User: The target is an endonuclease domain-containing protein from Hyphomicrobiales.

Target sequence: MRGLRVLEIRRARELRRLSPAAERILWSRLKSRGLQGAKFVRSEPIGPYFADFACRAAKLVVEIDGETHSSDEEIAHDRRRSAFLQTQGYRVLRFANAQIYENVEAVLDEIAQALTESSGKAD

Starting nanobody, numbered sequentially like the target: QVQLQESGGGLVQPGGSLRLSCAASGTPISDLFIGWYRQAPGKERELVASIFDEGGTYYAESVEGRFTISRDNVKNTLYLQMNSLKPEDTAMYYCRDYLSNSWGQGTQVTVSS

Predicted structure:
């Protein structure tokens, strides 16, 4: 068990190093409790998946998708991932790379609104 | 603290070209996630193009194929080559570093038609 966890931690660190520019931009605003004092962790393992960013206290996952989903298989995988995270009590917010490049402040406003609603409510 | 200074704006006819410059200081430009935004009168500021530390680029759809973002690591300067200019490209152009959230003062581009 420890060996598997060490490999997962090492892989998570490697993925963070290779994260796309949009993920690094968003992280620069979320790190060190920079948004409403919430603690986000990058590449957080949740079951068989790694969340791009997770705030466990608010049960909030933030995912940054690539500019395109090129296949039905990739779309189906993303749906299963989201469904699993929801069974674990997480709310999942998804943003495209373009949203980050175009207006990261609007993305941060959506995340901040979700943090305010951290008691798990629907519209 | 990064400081950004734009230059190269001006008046140009439709179909013409301009090259904007953004001189960066305080941090090597190769370490910046940096790009160009523009704001036309009465409109919100919008992204034009970005270049990232690995050299990857992103362009707004309205300028793709006409504008080219680049940088010179020796001069510590970001460029925007603007070709085939249209009246709708008229705006104040700003450079921005995403990571520090720093902006330049802007340079005006006017495409007369």
């Amino acid at each position: 068990m420890r060996g598997l966890r060490v490999l997962e931690i090492r892989r998570a660190r490697e993925l963070r190093r290779l994260s796309p520019a949009a993920e690094r931009i968003l992280w620069s605003r979320l790190k060190s409790r920079g948004l409403q004092g919430a603690k986000f962790v990058r590449s957080e393992p949740i079951g068989p998946y790694f969340a791009d960013f997770a705030c466990r206290a608010a049960k909030l996952v933030v995912e940054i998708d690539g500019e395109t989903h090129s296949s039905d298989e990739e779309i189906a995988h993303d749906r299963r991932r989201s469904a699993f995270l929801q069974t674990q009590g997480y709310r999942v917010l998804r943003f495209a790379n373009a949203q980050i490049y175009e207006n990261v402040e609007a993305v941060l406003d959506e995340i901040a609104q979700a943090l305010t609603e951290s008691s798990g409510k629907a519209d | 603290q990064v400081q950004l200074q734009e230059s190269g704006g001006g008046l140009v006819q439709p179909g013409g070209s301009l090259r904007l410059s953004c001189a960066a200081s305080g941090t090597p430009i190769s370490d910046l996630f940096i790009g160009w935004y523009r704001q036309a009168p009465g409109k919100e500021r919008e992204l034009v193009a970005s270049i990232f530390d690995e050299g990857g680029t992103y362009y707004a759809e309205s300028v793709e194929g006409r504008f080219t973002i680049s940088r010179d690591n020796v001069k510590n300067t970001l460029y925007l080559q603007m070709n085939s200019l249209k009246p709708e490209d008229t705006a104040m152009y700003y450079c921005r570093d995403y990571l520090s959230n720093s902006w330049g003062q802007g340079t005006q581009v006017t495409v007369s038609s």

Model: All structures and binding effects discussed here come from a prediction model, not from experiments.

User: What does Y58L do to the nanobody?

Model: It is predicted to weaken binding greatly. Y58, in CDR2, rests against target A98, Y101 and E102 and hydrogen-bonds to E102. Leucine has neither the ring nor the hydroxyl, which may be why the mutant has no reliable pose.

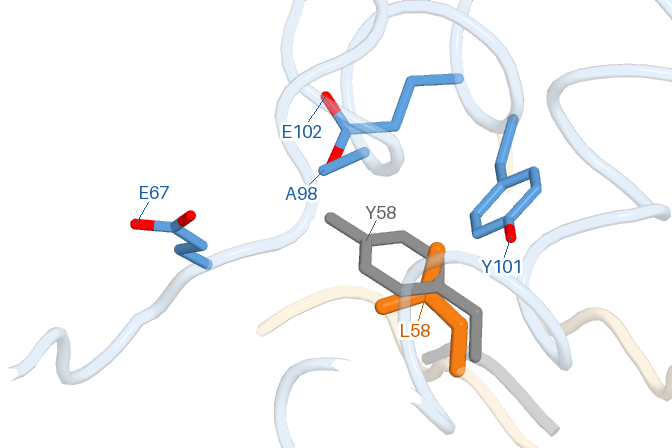
Y58L near target A98, Y101 and E102, with the old side chain gray, the new one orange and target residues blue. Here and below, any dashes link polar atoms that lie close in one sampled model; the text goes by what most predictions agree on, which may be fewer bonds.

User: And Y98L, in CDR3?

Model: The predicted effect is strongly negative. Binder Y98 lies against target I25 and Y101 and hydrogen-bonds to the latter's backbone. Leucine keeps the hydrophobicity but has no side-chain donor, and the model cannot place the mutant with confidence.

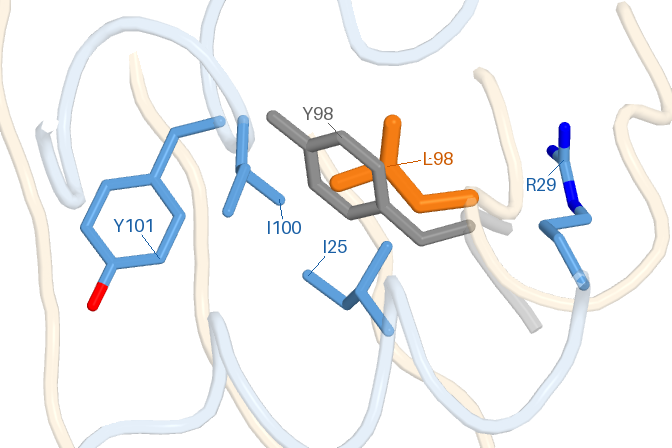
Y98L beside target I25, R29, I100 and Y101.

User: How does N101T fare?

Model: It is predicted to be tolerated, with no real change. Binder N101, in CDR3, touches target R29, whereas threonine makes no lasting contact. Binder Y37 loses its hydrogen bond to the target Y101 backbone and L99 leaves target I25, but binder F52 reaches I25 and R96 no longer sits near the like-charged target R29. These shifts may cancel out. The starting design remains the incumbent, the best so far.

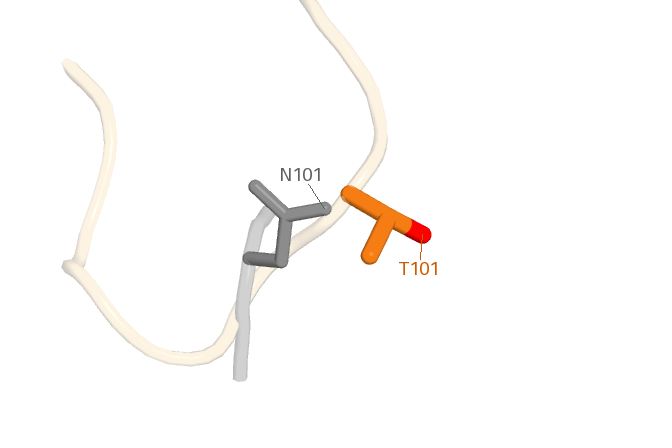
N101T, with the old binder overlaid on the new pose and no target residue close enough to draw.

User: What about F52H?

Model: The modelled interface deteriorates sharply. F52, in CDR2, covers target A21 and Y101. Histidine's more polar ring probably suits this nonpolar patch poorly, and no dependable pose emerges.

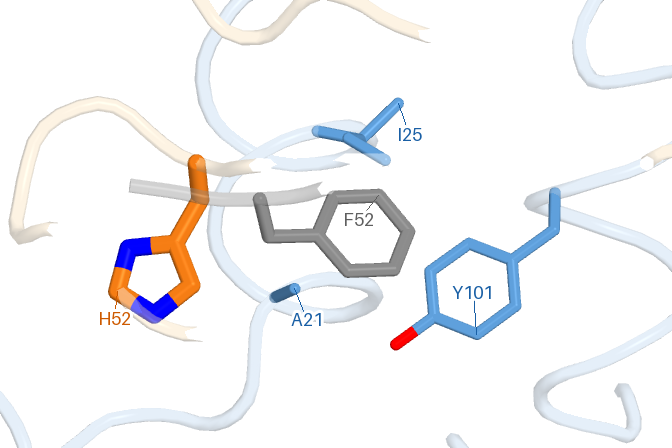
F52H with target A21, I25 and Y101.

User: What happens with G56K?

Model: This mutant is a better predicted binder and becomes the incumbent. Neither glycine nor lysine at this CDR2 position touches the target consistently, so the contacts do not explain the gain.

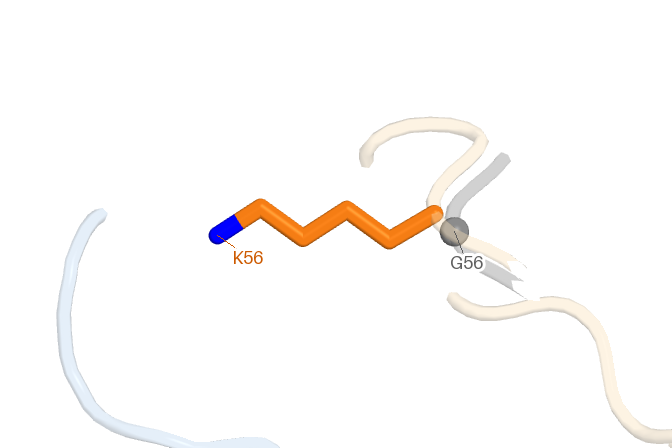
G56K, with no target residue near enough to show.

User: And F33L on top of that?

Model: It is predicted to strengthen binding and is carried forward. In CDR1, leucine meets target A21, R24 and I25 just as phenylalanine does, so a smaller hydrophobic group may fit this helix more comfortably. The gain comes even though binder L99 loses touch with target I25, and binder N101 with target R29.

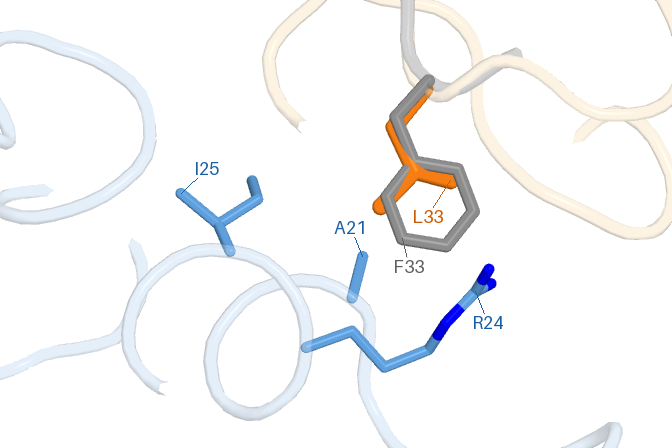
F33L against target A21, R24 and I25.

User: What does Y98H do?

Model: It is predicted to be highly damaging, and the pose becomes uncertain. Histidine can donate a hydrogen bond, but it is shorter than tyrosine and may be unable to reach the target Y101 backbone while covering I25.

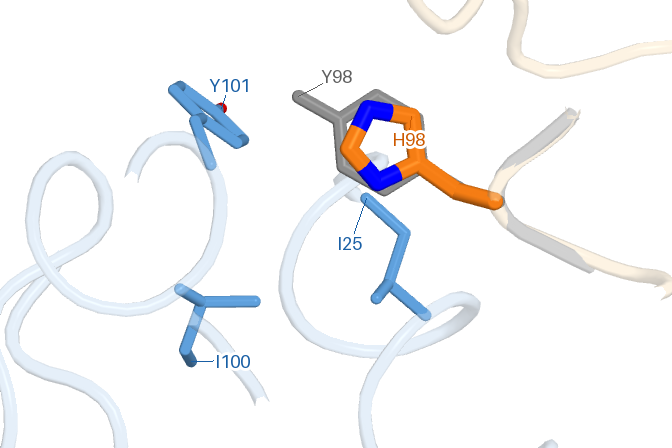
Y98H overlaid on the incumbent's pose, near target I25, I100 and Y101.

User: And Y98I?

Model: This is a far poorer predicted binder, with no settled placement. Branched isoleucine offers neither a flat ring for target I25 and Y101 nor a donor for the Y101 backbone.

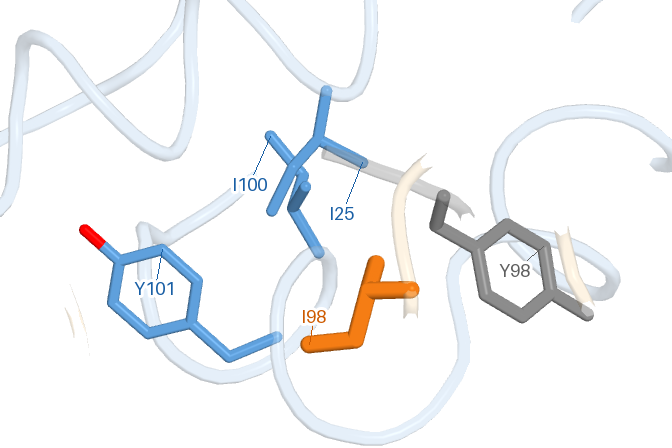
Y98I alongside target I25, I100 and Y101.

User: How about L33W/Y58S?

Model: Together they are predicted to weaken binding severely, leaving no trustworthy pose. Tryptophan may crowd target A21, R24 and I25 where leucine fits, while serine is probably too small to replace tyrosine against target A98, Y101 and E102. The blame cannot be assigned to either mutation alone.

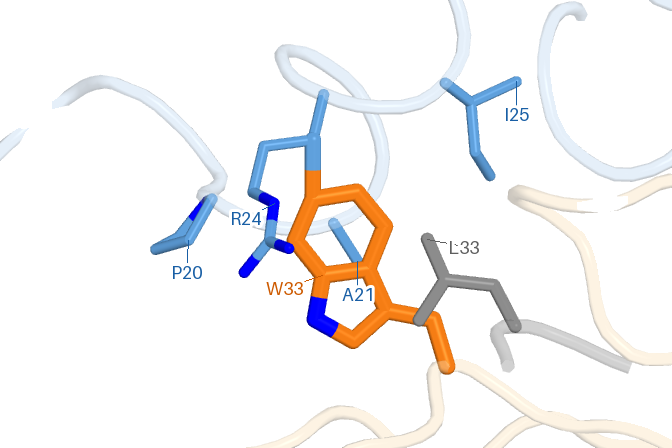
L33W next to target P20, A21, R24 and I25.

User: What is the effect of F52A?

Model: The predicted effect is heavily negative, and the model finds no convincing arrangement. A methyl group probably leaves a gap where phenylalanine covers target A21 and Y101. Taken with histidine, this suggests the position needs both nonpolar character and some bulk.

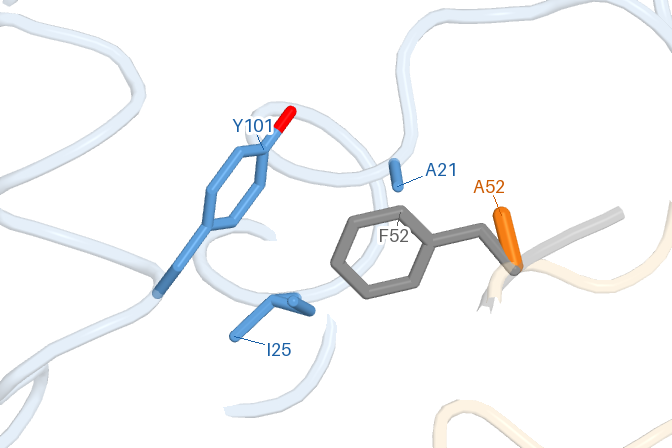
F52A superposed on the incumbent's pose, with target A21, I25 and Y101.

User: And D53W?

Model: The modelled interface deteriorates drastically. D53, in CDR2, forms a salt bridge with target R24. Tryptophan removes the charge and adds a large ring, and either could account for the lack of a reliable pose.

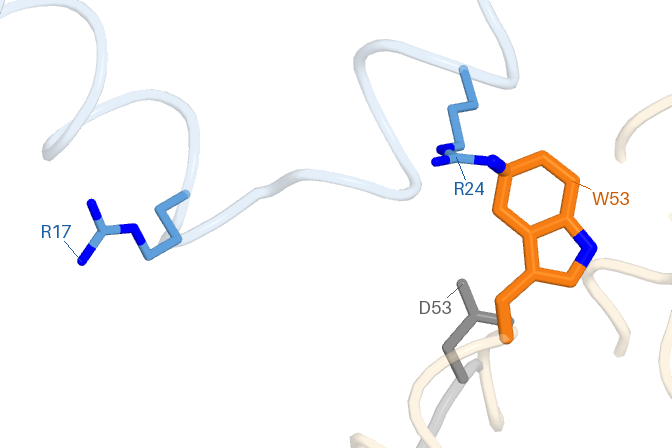
D53W near target R17 and R24.

User: What about its neighbour, with E54I?

Model: It is a poorer predicted binder. E54 pairs with target R24 in the starting design but has no persistent contact in the incumbent. Isoleucine picks up target L18, yet that may not repay the loss of a negative charge near an arginine-rich stretch of the target.

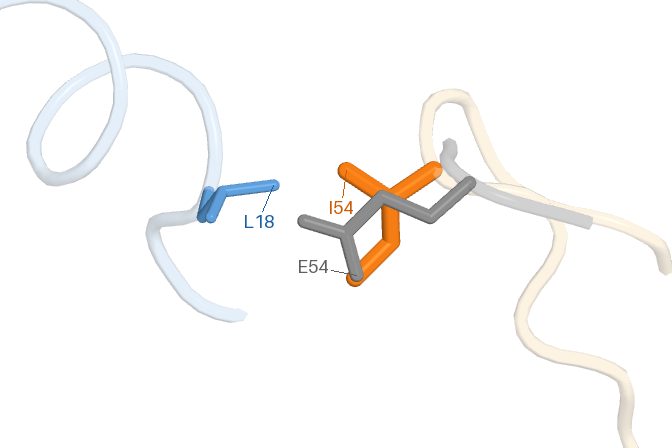
E54I beside target L18.

User: How does Y98F turn out?

Model: It is predicted to be very damaging, with no credible pose. Phenylalanine keeps the ring that meets target I25 and Y101 and lacks only the hydroxyl. That points to the hydrogen bond with the Y101 backbone as crucial, consistent with the leucine, histidine and isoleucine results.

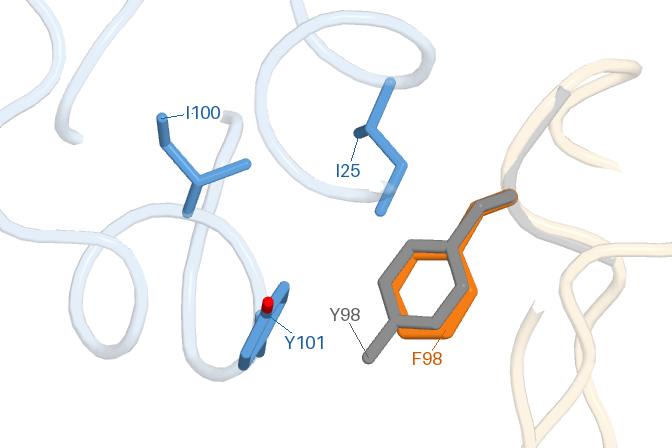
Y98F placed on the incumbent's pose, by target I25, I100 and Y101.

User: And N101Q?

Model: The predicted effect is negative. In the incumbent, binder N101 only grazes target R29 and E105. The longer glutamine leans on R29 and hydrogen-bonds to it, so the contacts do not account for the decline. An added hydrogen bond is no guarantee of a gain.

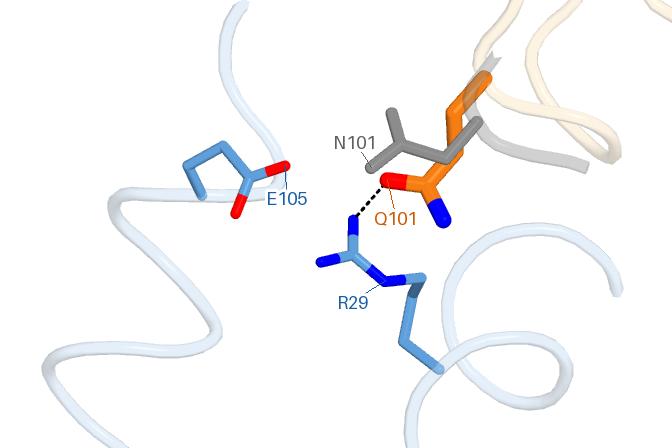
N101Q with target R29 and E105.

User: What does I34M/F52L do?

Model: The modelled interface improves, and this mutant becomes the incumbent. Position 34, in CDR1, has no stable target contact with either residue. L52 keeps phenylalanine's contacts with target A21 and Y101, while binder D53 now settles against A21 and hydrogen-bonds to its backbone. Leucine may let the loop approach more closely, though this mutant alone cannot separate the two mutations.

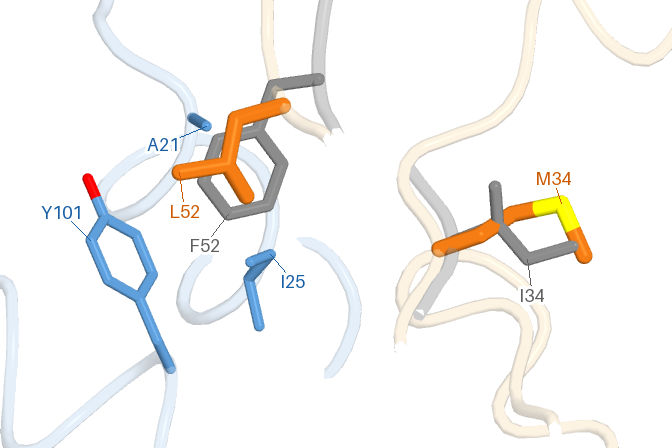
I34M/F52L, with target A21, I25 and Y101.

User: What if L52F is made, with M34 kept?

Model: That is predicted to weaken binding. Phenylalanine still touches target A21 and Y101, but binder D53 loses both its packing and its hydrogen bond at A21. This isolates a benefit of leucine, plausibly through leaving room for D53, so L52 stays. The contribution of M34 remains unclear.

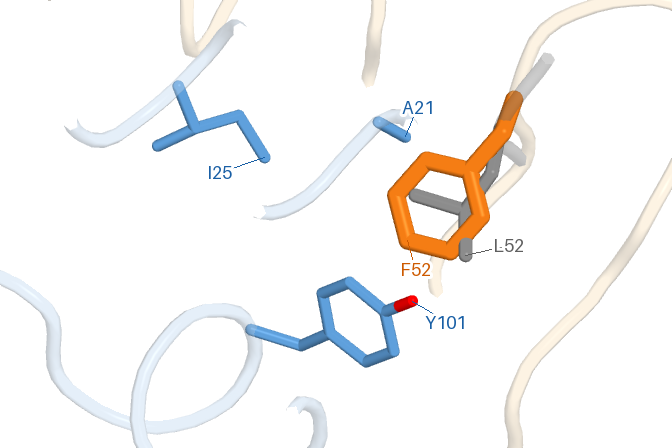
L52F near target A21, I25 and Y101.

User: And D53E/Y58R?

Model: The pair gives a much poorer predicted binder that the model cannot position reliably. Glutamate keeps the charge for target R24, but its extra length may spoil the fit at A21. Arginine could pair with target E102, yet gives up the ring lying against A98 and Y101. Either mutation, or both, could be responsible.

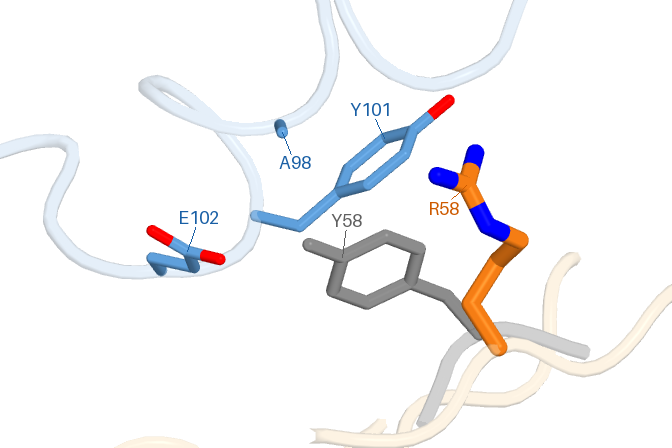
Y58R laid over the incumbent's pose, with target A98, Y101 and E102.

User: Which design is best overall?

Model: The one carrying F33L/I34M/F52L/G56K. It is a far better predicted binder than the starting nanobody, and its interface is modelled with confidence.

Final sequence: QVQLQESGGGLVQPGGSLRLSCAASGTPISDLLMGWYRQAPGKERELVASILDEGKTYYAESVEGRFTISRDNVKNTLYLQMNSLKPEDTAMYYCRDYLSNSWGQGTQVTVSS

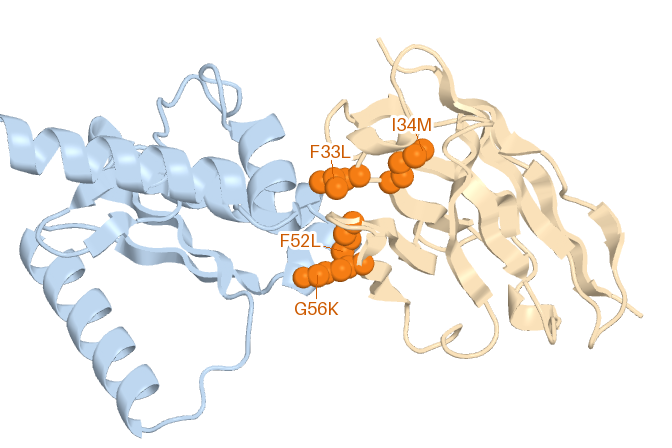
The whole final complex, with the target pale blue, the binder pale orange and side chains that differ from the start as orange spheres.

User: What does this target want from a binder?

Model: The predictions favor covering two helical patches on the target, one around A21, R24 and I25 and the other around A98, Y101 and E102.

They favor tyrosine at binder positions 98 and 58, where a ring packs and a hydroxyl can hydrogen-bond, to the target Y101 backbone and to E102 respectively. At binder positions 33 and 52, both facing target A21, they prefer medium-sized leucine to phenylalanine. At 53 they favor aspartate, which pairs with target R24 and reaches the A21 backbone.

Other binder residues support the modelled interface but are never varied: Y37 hydrogen-bonds to the target Y101 backbone, L47 lies against Y101 and E102, L99 against R24 and I25, and R96 pairs with E105 despite the nearby R29. Binder K56 is favored without an evident contact.

The predictions argue against replacing either key tyrosine, even with phenylalanine at 98, and against a tiny or polar residue at 52. They also disfavor trading the acids at 53 and 54 for hydrophobic groups, or lengthening binder N101 to glutamine.